Side-chain swaps in a minibinder against a bacterial acetyltransferase

The target is 50S ribosomal protein L7 serine acetyltransferase: MFGMKVNEQITLKILEVHDTEALFNLVNRSRNSLREWLPWVDATEQSSDTRAFIKRGLLQFADGNGFQCGIWYGGTLVGVIGLHEINHMHRKTSLGYYLDKQYEGHGIMTQAVEALIKYCFDEIDLNRIEISVAVNNEKSQAIPERLGFTREGMLRDNELLNGIYSSSYIYSLLKSEFNEG

The starting binder, 74 residues long: MEFKLLPGEDERKQRKLFRRAQRENENVEVLKVRAEGNTVKTIIRVDKGYKVLRVDLEDGERKYFLEDSEEEYR

The site centres on a target helix carrying Lys55, Leu58, Leu59, Phe61, Ala62 and Asp63, which the binder meets with its first helix and second strand. Every structure and binding effect here is computed, not measured. Each candidate is built on and compared with the baseline, the best design so far. Swapped residues always belong to the binder, and the partners they touch belong to the target.

We begin with Phe18Leu, in the first helix, where the ring rests against target Ala62 and Asp63. Modelled in complex with the target, this variant is seemingly a far weaker binder. It has no reliable docked position. Leucine is also hydrophobic, so the ring's size or flat face probably matters.

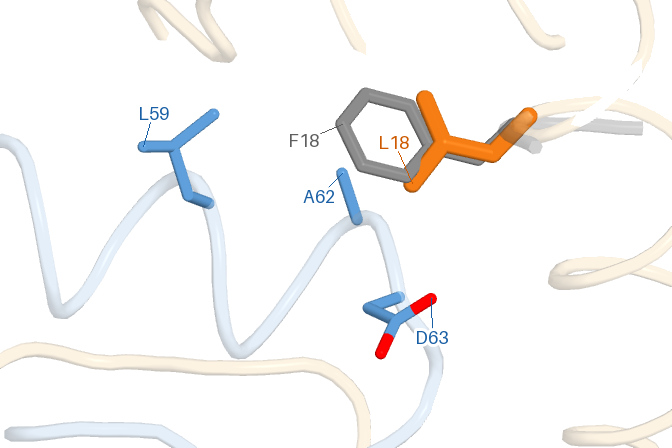
Phe18Leu beside target Leu59, Ala62 and Asp63, with the old side chain gray, the new one orange and target residues blue. Dashes in these pictures mark polar contacts in a single prediction; the discussion ignores those that don't recur across predictions.

Next is Leu5Ala+Phe18Val+Lys32Glu. Besides Phe18, this changes loop residue Leu5, which grazes target Tyr119 and Glu123, and second-strand Lys32, which grazes Glu16. These swaps are predicted to leave the binder much weaker. No convincing complex emerges. Losing the ring may be enough, though Glu32 also brings a negative charge near Glu16.

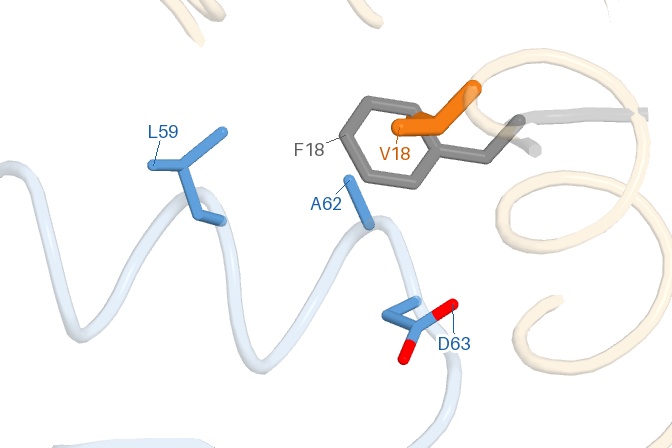
Phe18Val with target Leu59, Ala62 and Asp63.

Gln14Leu+Phe18Tyr+Glu29Arg alters the ring again, along with first-helix Gln14, which hydrogen-bonds to the target's Phe61 backbone, and second-strand Glu29, which forms a salt bridge with Lys55. As far as predicted binding goes, the combination is severely detrimental. Its placement is uncertain. Two polar interactions are sacrificed together, so this says little about tyrosine itself.

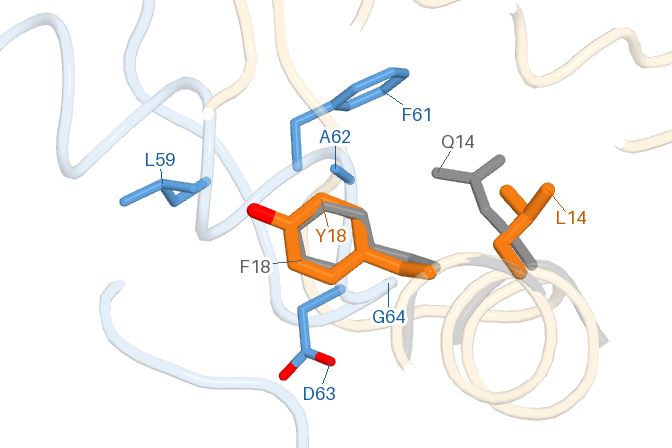
Gln14Leu and Phe18Tyr near target Leu59, Phe61, Ala62 and Asp63.

Glu29Arg alone changes just the partner of target Lys55. I'd call it a heavy loser for predicted binding. Again the model cannot settle on a complex. The likely reason is that an attractive charge pair becomes a repulsive one, which could also account for the previous candidate.

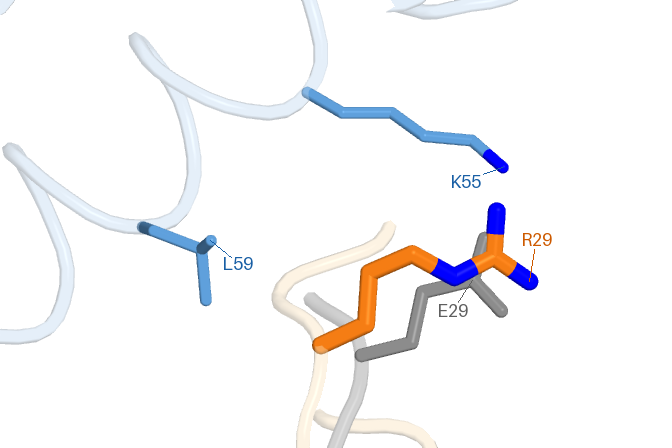
Glu29Arg with target Lys55 and Leu59.

Glu11Arg+Arg12Gln+Phe18Met lies entirely in the first helix. Glu11 leans on target His88, Arg12 has no lasting partner, and Phe18 covers Ala62 and Asp63. The modelled variant appears to bind far more weakly, with no dependable docking. Flexible methionine may be a poor substitute for a ring, but the charge changes cloud that reading.

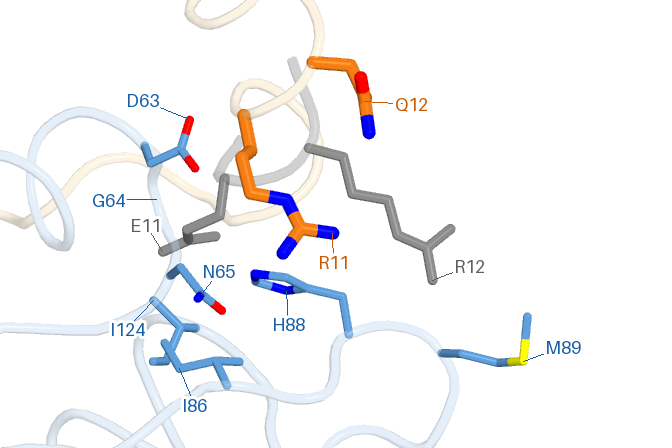
Glu11Arg and Arg12Gln with target residues including Asn65, His88 and Ile124.

Leu5Arg+Pro7Ser+Glu58Asp changes three loop residues. Leu5 brushes target Tyr119 and Glu123, Pro7 sits against Asp125, and Glu58 has no regular contact. Swapping these in is expected to make a much stronger binder, and this becomes the baseline.

Arg5 forms a salt bridge with target Glu123, hydrogen-bonds to the Gly3 backbone and lies against Met4 and Tyr119. Ser7 only skims Glu123 and Ile124, while Asp58 stays uninvolved. The binder shifts, and its first strand engages the target's N-terminal strand: binder Glu2 pairs backbones with target Met1, and binder Phe3 meets Met1 and Lys5. Binder Val33 loses target Phe2. Arginine's reach and charge are a tempting explanation, but removing proline may also free the loop, and no candidate separates the swaps.

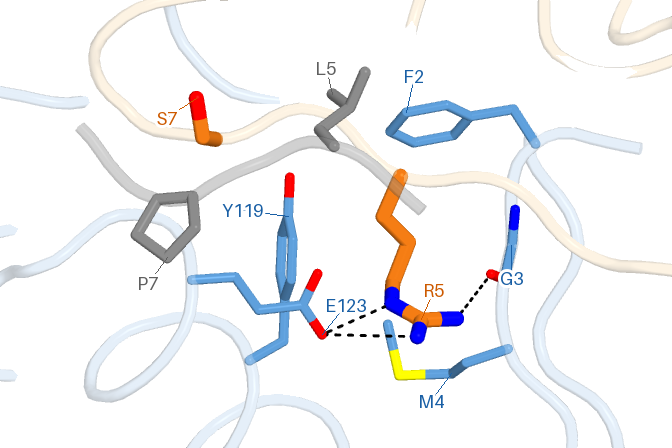
Leu5Arg and Pro7Ser with target Gly3, Met4, Tyr119 and Glu123.

Now take Phe3Tyr+Gln14Ile+Val30Gly. Phe3 spreads over target Met1, Gly3, Met4, Lys5, Thr11 and Lys13. Gln14 bonds to the Phe61 backbone and touches Ala62, and second-strand Val30 nestles against Leu58 and Leu59. For computed binding, the set is strongly detrimental. Tyr3 keeps the ring's partners except Lys13, but Ile14 cannot make the hydrogen bond and Gly30 hardly reaches the leucines. Binder Glu2 and Arg5 also lose their bonds to the target backbone. Stripping both polar and hydrophobic contacts from the target helix plausibly loosens the whole fit.

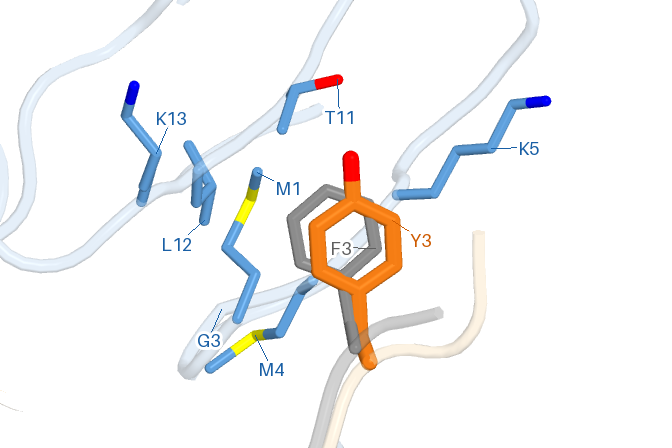
Phe3Tyr with target Met1, Gly3, Met4, Lys5, Thr11 and Lys13.

Phe3Trp+Arg5Lys+Arg15Leu changes that same ring, the arginine paired with target Glu123, and first-helix Arg15, which hydrogen-bonds to the backbone of Asp63 and Gly64. I'd call this a big loser in the predictions. No trustworthy complex results. Tryptophan may be too bulky, lysine offers fewer hydrogen-bond donors than arginine, and leucine's side chain offers none. Any could be responsible.

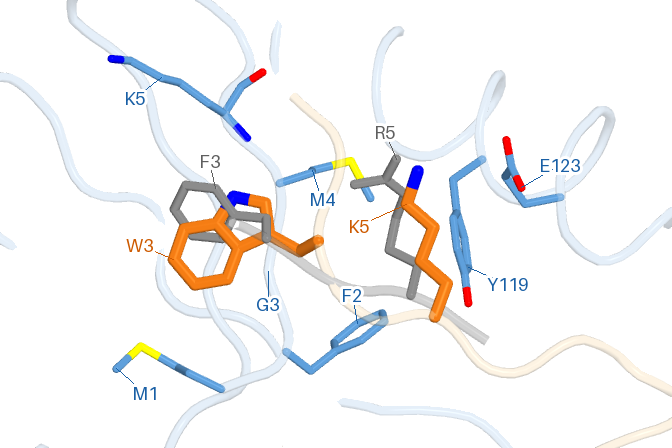
Phe3Trp and Arg5Lys with target Met1 through Lys5, Tyr119 and Glu123.

In Glu2Asp+Glu11Ala+Gln14Glu, Glu2 is the backbone partner of target Met1, Glu11 touches His88 and Ile124 and hydrogen-bonds to Tyr119, and Gln14 bonds to Phe61. In the model, this variant is seemingly a much weaker binder. Its position is unresolved. Alanine probably falls short of Glu11's partners, and glutamate lacks the amide that can donate a hydrogen bond to a backbone carbonyl.

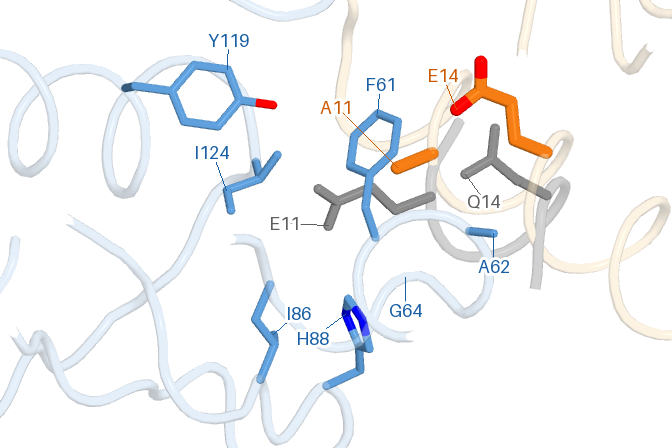
Glu11Ala and Gln14Glu with target Phe61, Ala62, His88, Tyr119 and Ile124.

Glu2Phe+Gly8Tyr+Arg19His combines the Met1 partner with two first-helix positions. Gly8 makes a backbone-to-backbone hydrogen bond with target Glu123, and Arg19 a salt bridge with Asp63. These swaps are expected to weaken binding greatly, and the candidate docks unconvincingly. Tyrosine might crowd the close approach glycine allows, while short, mostly neutral histidine is unlikely to preserve the bridge.

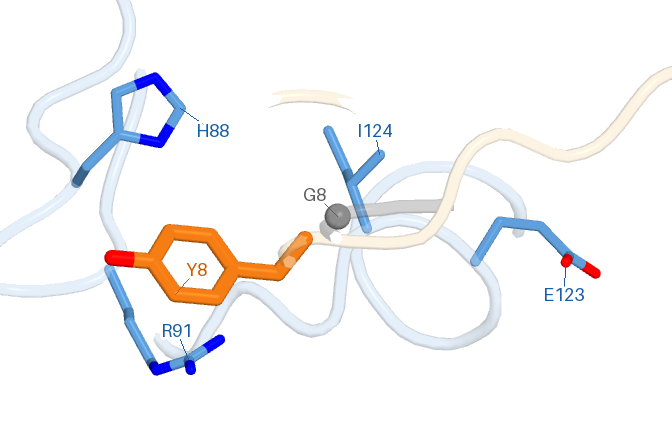
Gly8Tyr with target His88, Arg91, Glu123 and Ile124.

Gln14Val+Lys32Ser+Leu53Ile revisits the glutamine bonded to target Phe61. Lys32 only brushes Glu16 and Leu58, and fourth-strand Leu53 brushes Ala62. Where predicted binding is concerned, this is detrimental. Val14 keeps Ala62 but gives up the hydrogen bond, Ser32 gains one to Glu16, and Ile53 has no stable contact. Perhaps the new bond does not repay the old, though contacts shift elsewhere too.

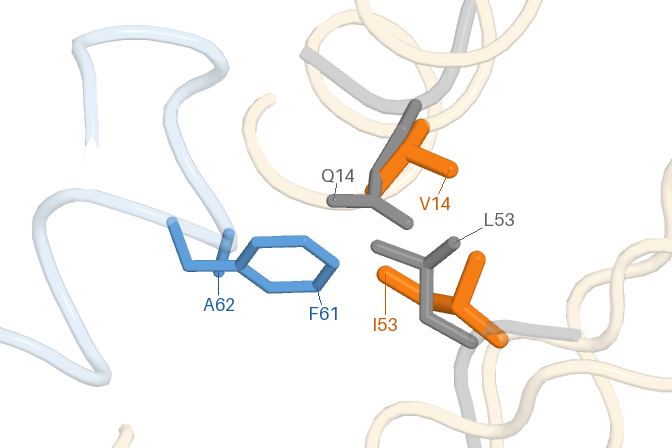
Gln14Val and Leu53Ile with target Phe61 and Ala62.

Val30Ile adds one carbon to the side chain lying on target Leu58 and Leu59. I'd call it a major loser for modelled binding. Ile30 keeps both leucines and reaches Ala62, yet binder Arg5 loses its bond to Gly3, binder Arg12 leaves His88, and binder Val40 leaves Phe61. Extra bulk may nudge the binder out of place. Taken with the glycine candidate, this suggests a spot sized for valine.

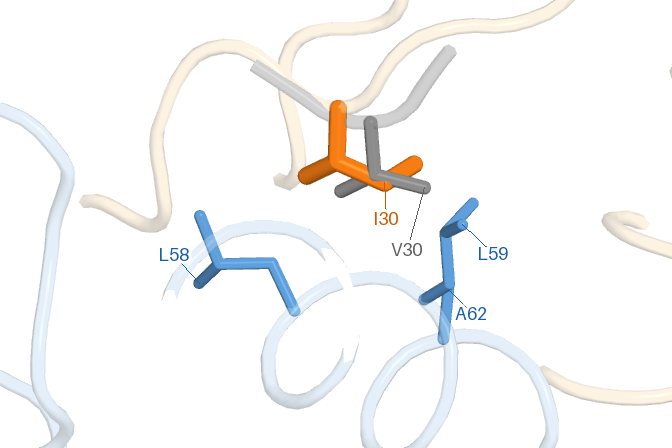
Val30Ile with target Leu58, Leu59 and Ala62.

Arg34Trp replaces a second-strand residue with no consistent target contact. Modelled with the target, the variant looks like a weaker binder. Tryptophan finds no steady partner either, and the two chains' Met1 residues part. The contacts don't really explain this result.

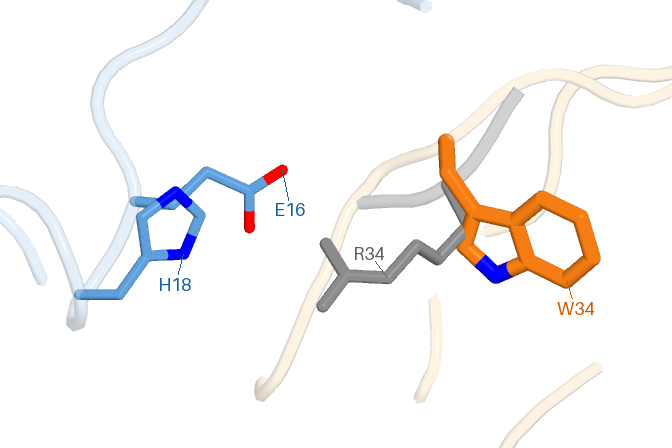
Arg34Trp with target Glu16 and His18.

Val40Leu lengthens a third-strand side chain that touches target Phe61. Swapping it in is predicted to give a stronger binder, and it joins the baseline. Leu40 contacts both Phe2 and Phe61, although binder Glu11 loses its bond to Tyr119 and binder Phe18 slips off Leu59. The longer side chain probably fills hydrophobic space beside the two target rings.

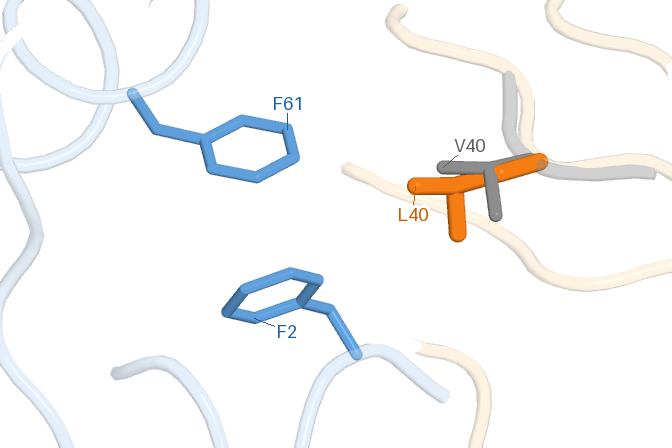
Val40Leu with target Phe2 and Phe61.

Arg5Phe+Leu6Lys+Arg12Gln changes the Glu123 partner and its loop neighbour Leu6, which lies on target Phe2 and Phe61 and bonds through its backbone to Tyr119. Arg12 rests on His88. For expected binding, the trio is badly detrimental. Phe5 touches Phe67 and Tyr119 but forfeits the salt bridge and Gly3 bond, Lys6 retains only Phe61, and Gln12 keeps His88. Binder Phe3 also comes off Lys5, Thr11 and Lys13. Likely the chemistry is now backwards, with a ring where charge fitted and a charge beside hydrophobic rings.

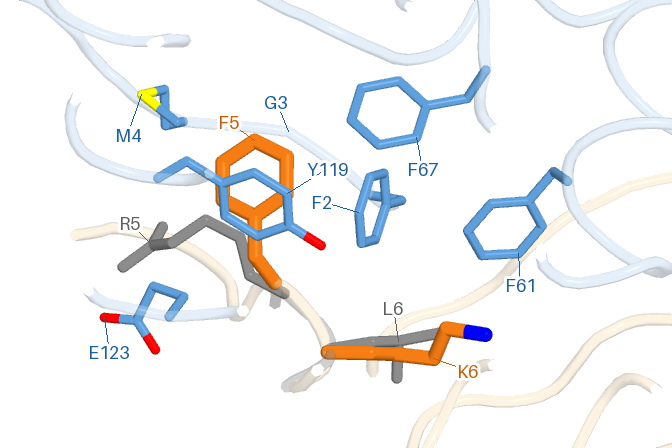
Arg5Phe and Leu6Lys with target Phe2, Gly3, Phe61, Phe67, Tyr119 and Glu123.

The best design overall is Leu5Arg+Pro7Ser+Val40Leu+Glu58Asp, with a confidently modelled interface and far better predicted binding than the start: MEFKRLSGEDERKQRKLFRRAQRENENVEVLKVRAEGNTLKTIIRVDKGYKVLRVDLDDGERKYFLEDSEEEYR

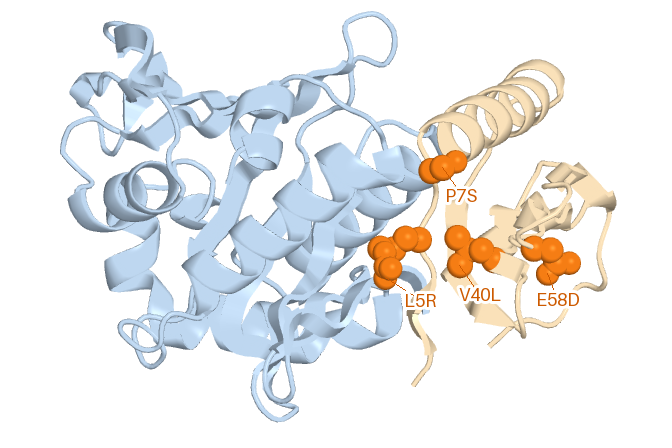
The final complex, with the target pale blue, the binder pale orange and side chains that differ from the start as orange spheres.

For this target, the predictions favor closely sized hydrophobic side chains on the binder: Phe18 over target Ala62 and Asp63, Val30 on Leu58 and Leu59, and Leu40 against Phe2 and Phe61. They also favor an acid at binder position 29, facing Lys55. Single swaps support all of these.

With less certainty, since the evidence comes from combined swaps, they favor binder Phe3 along the target's N-terminal strand, Arg5 reaching Glu123 and Gly3, Leu6 by the target's rings, and a small Gly8. Likewise they favor binder Glu11 by His88, the Gln14 amide at the Phe61 backbone, and Arg15 and Arg19 around Asp63. Avoid a positive charge opposite Lys55, shrinking Phe18, enlarging Val30, adding tryptophan at 34, or trading hydrogen-bonding side chains at the interface for hydrophobic ones.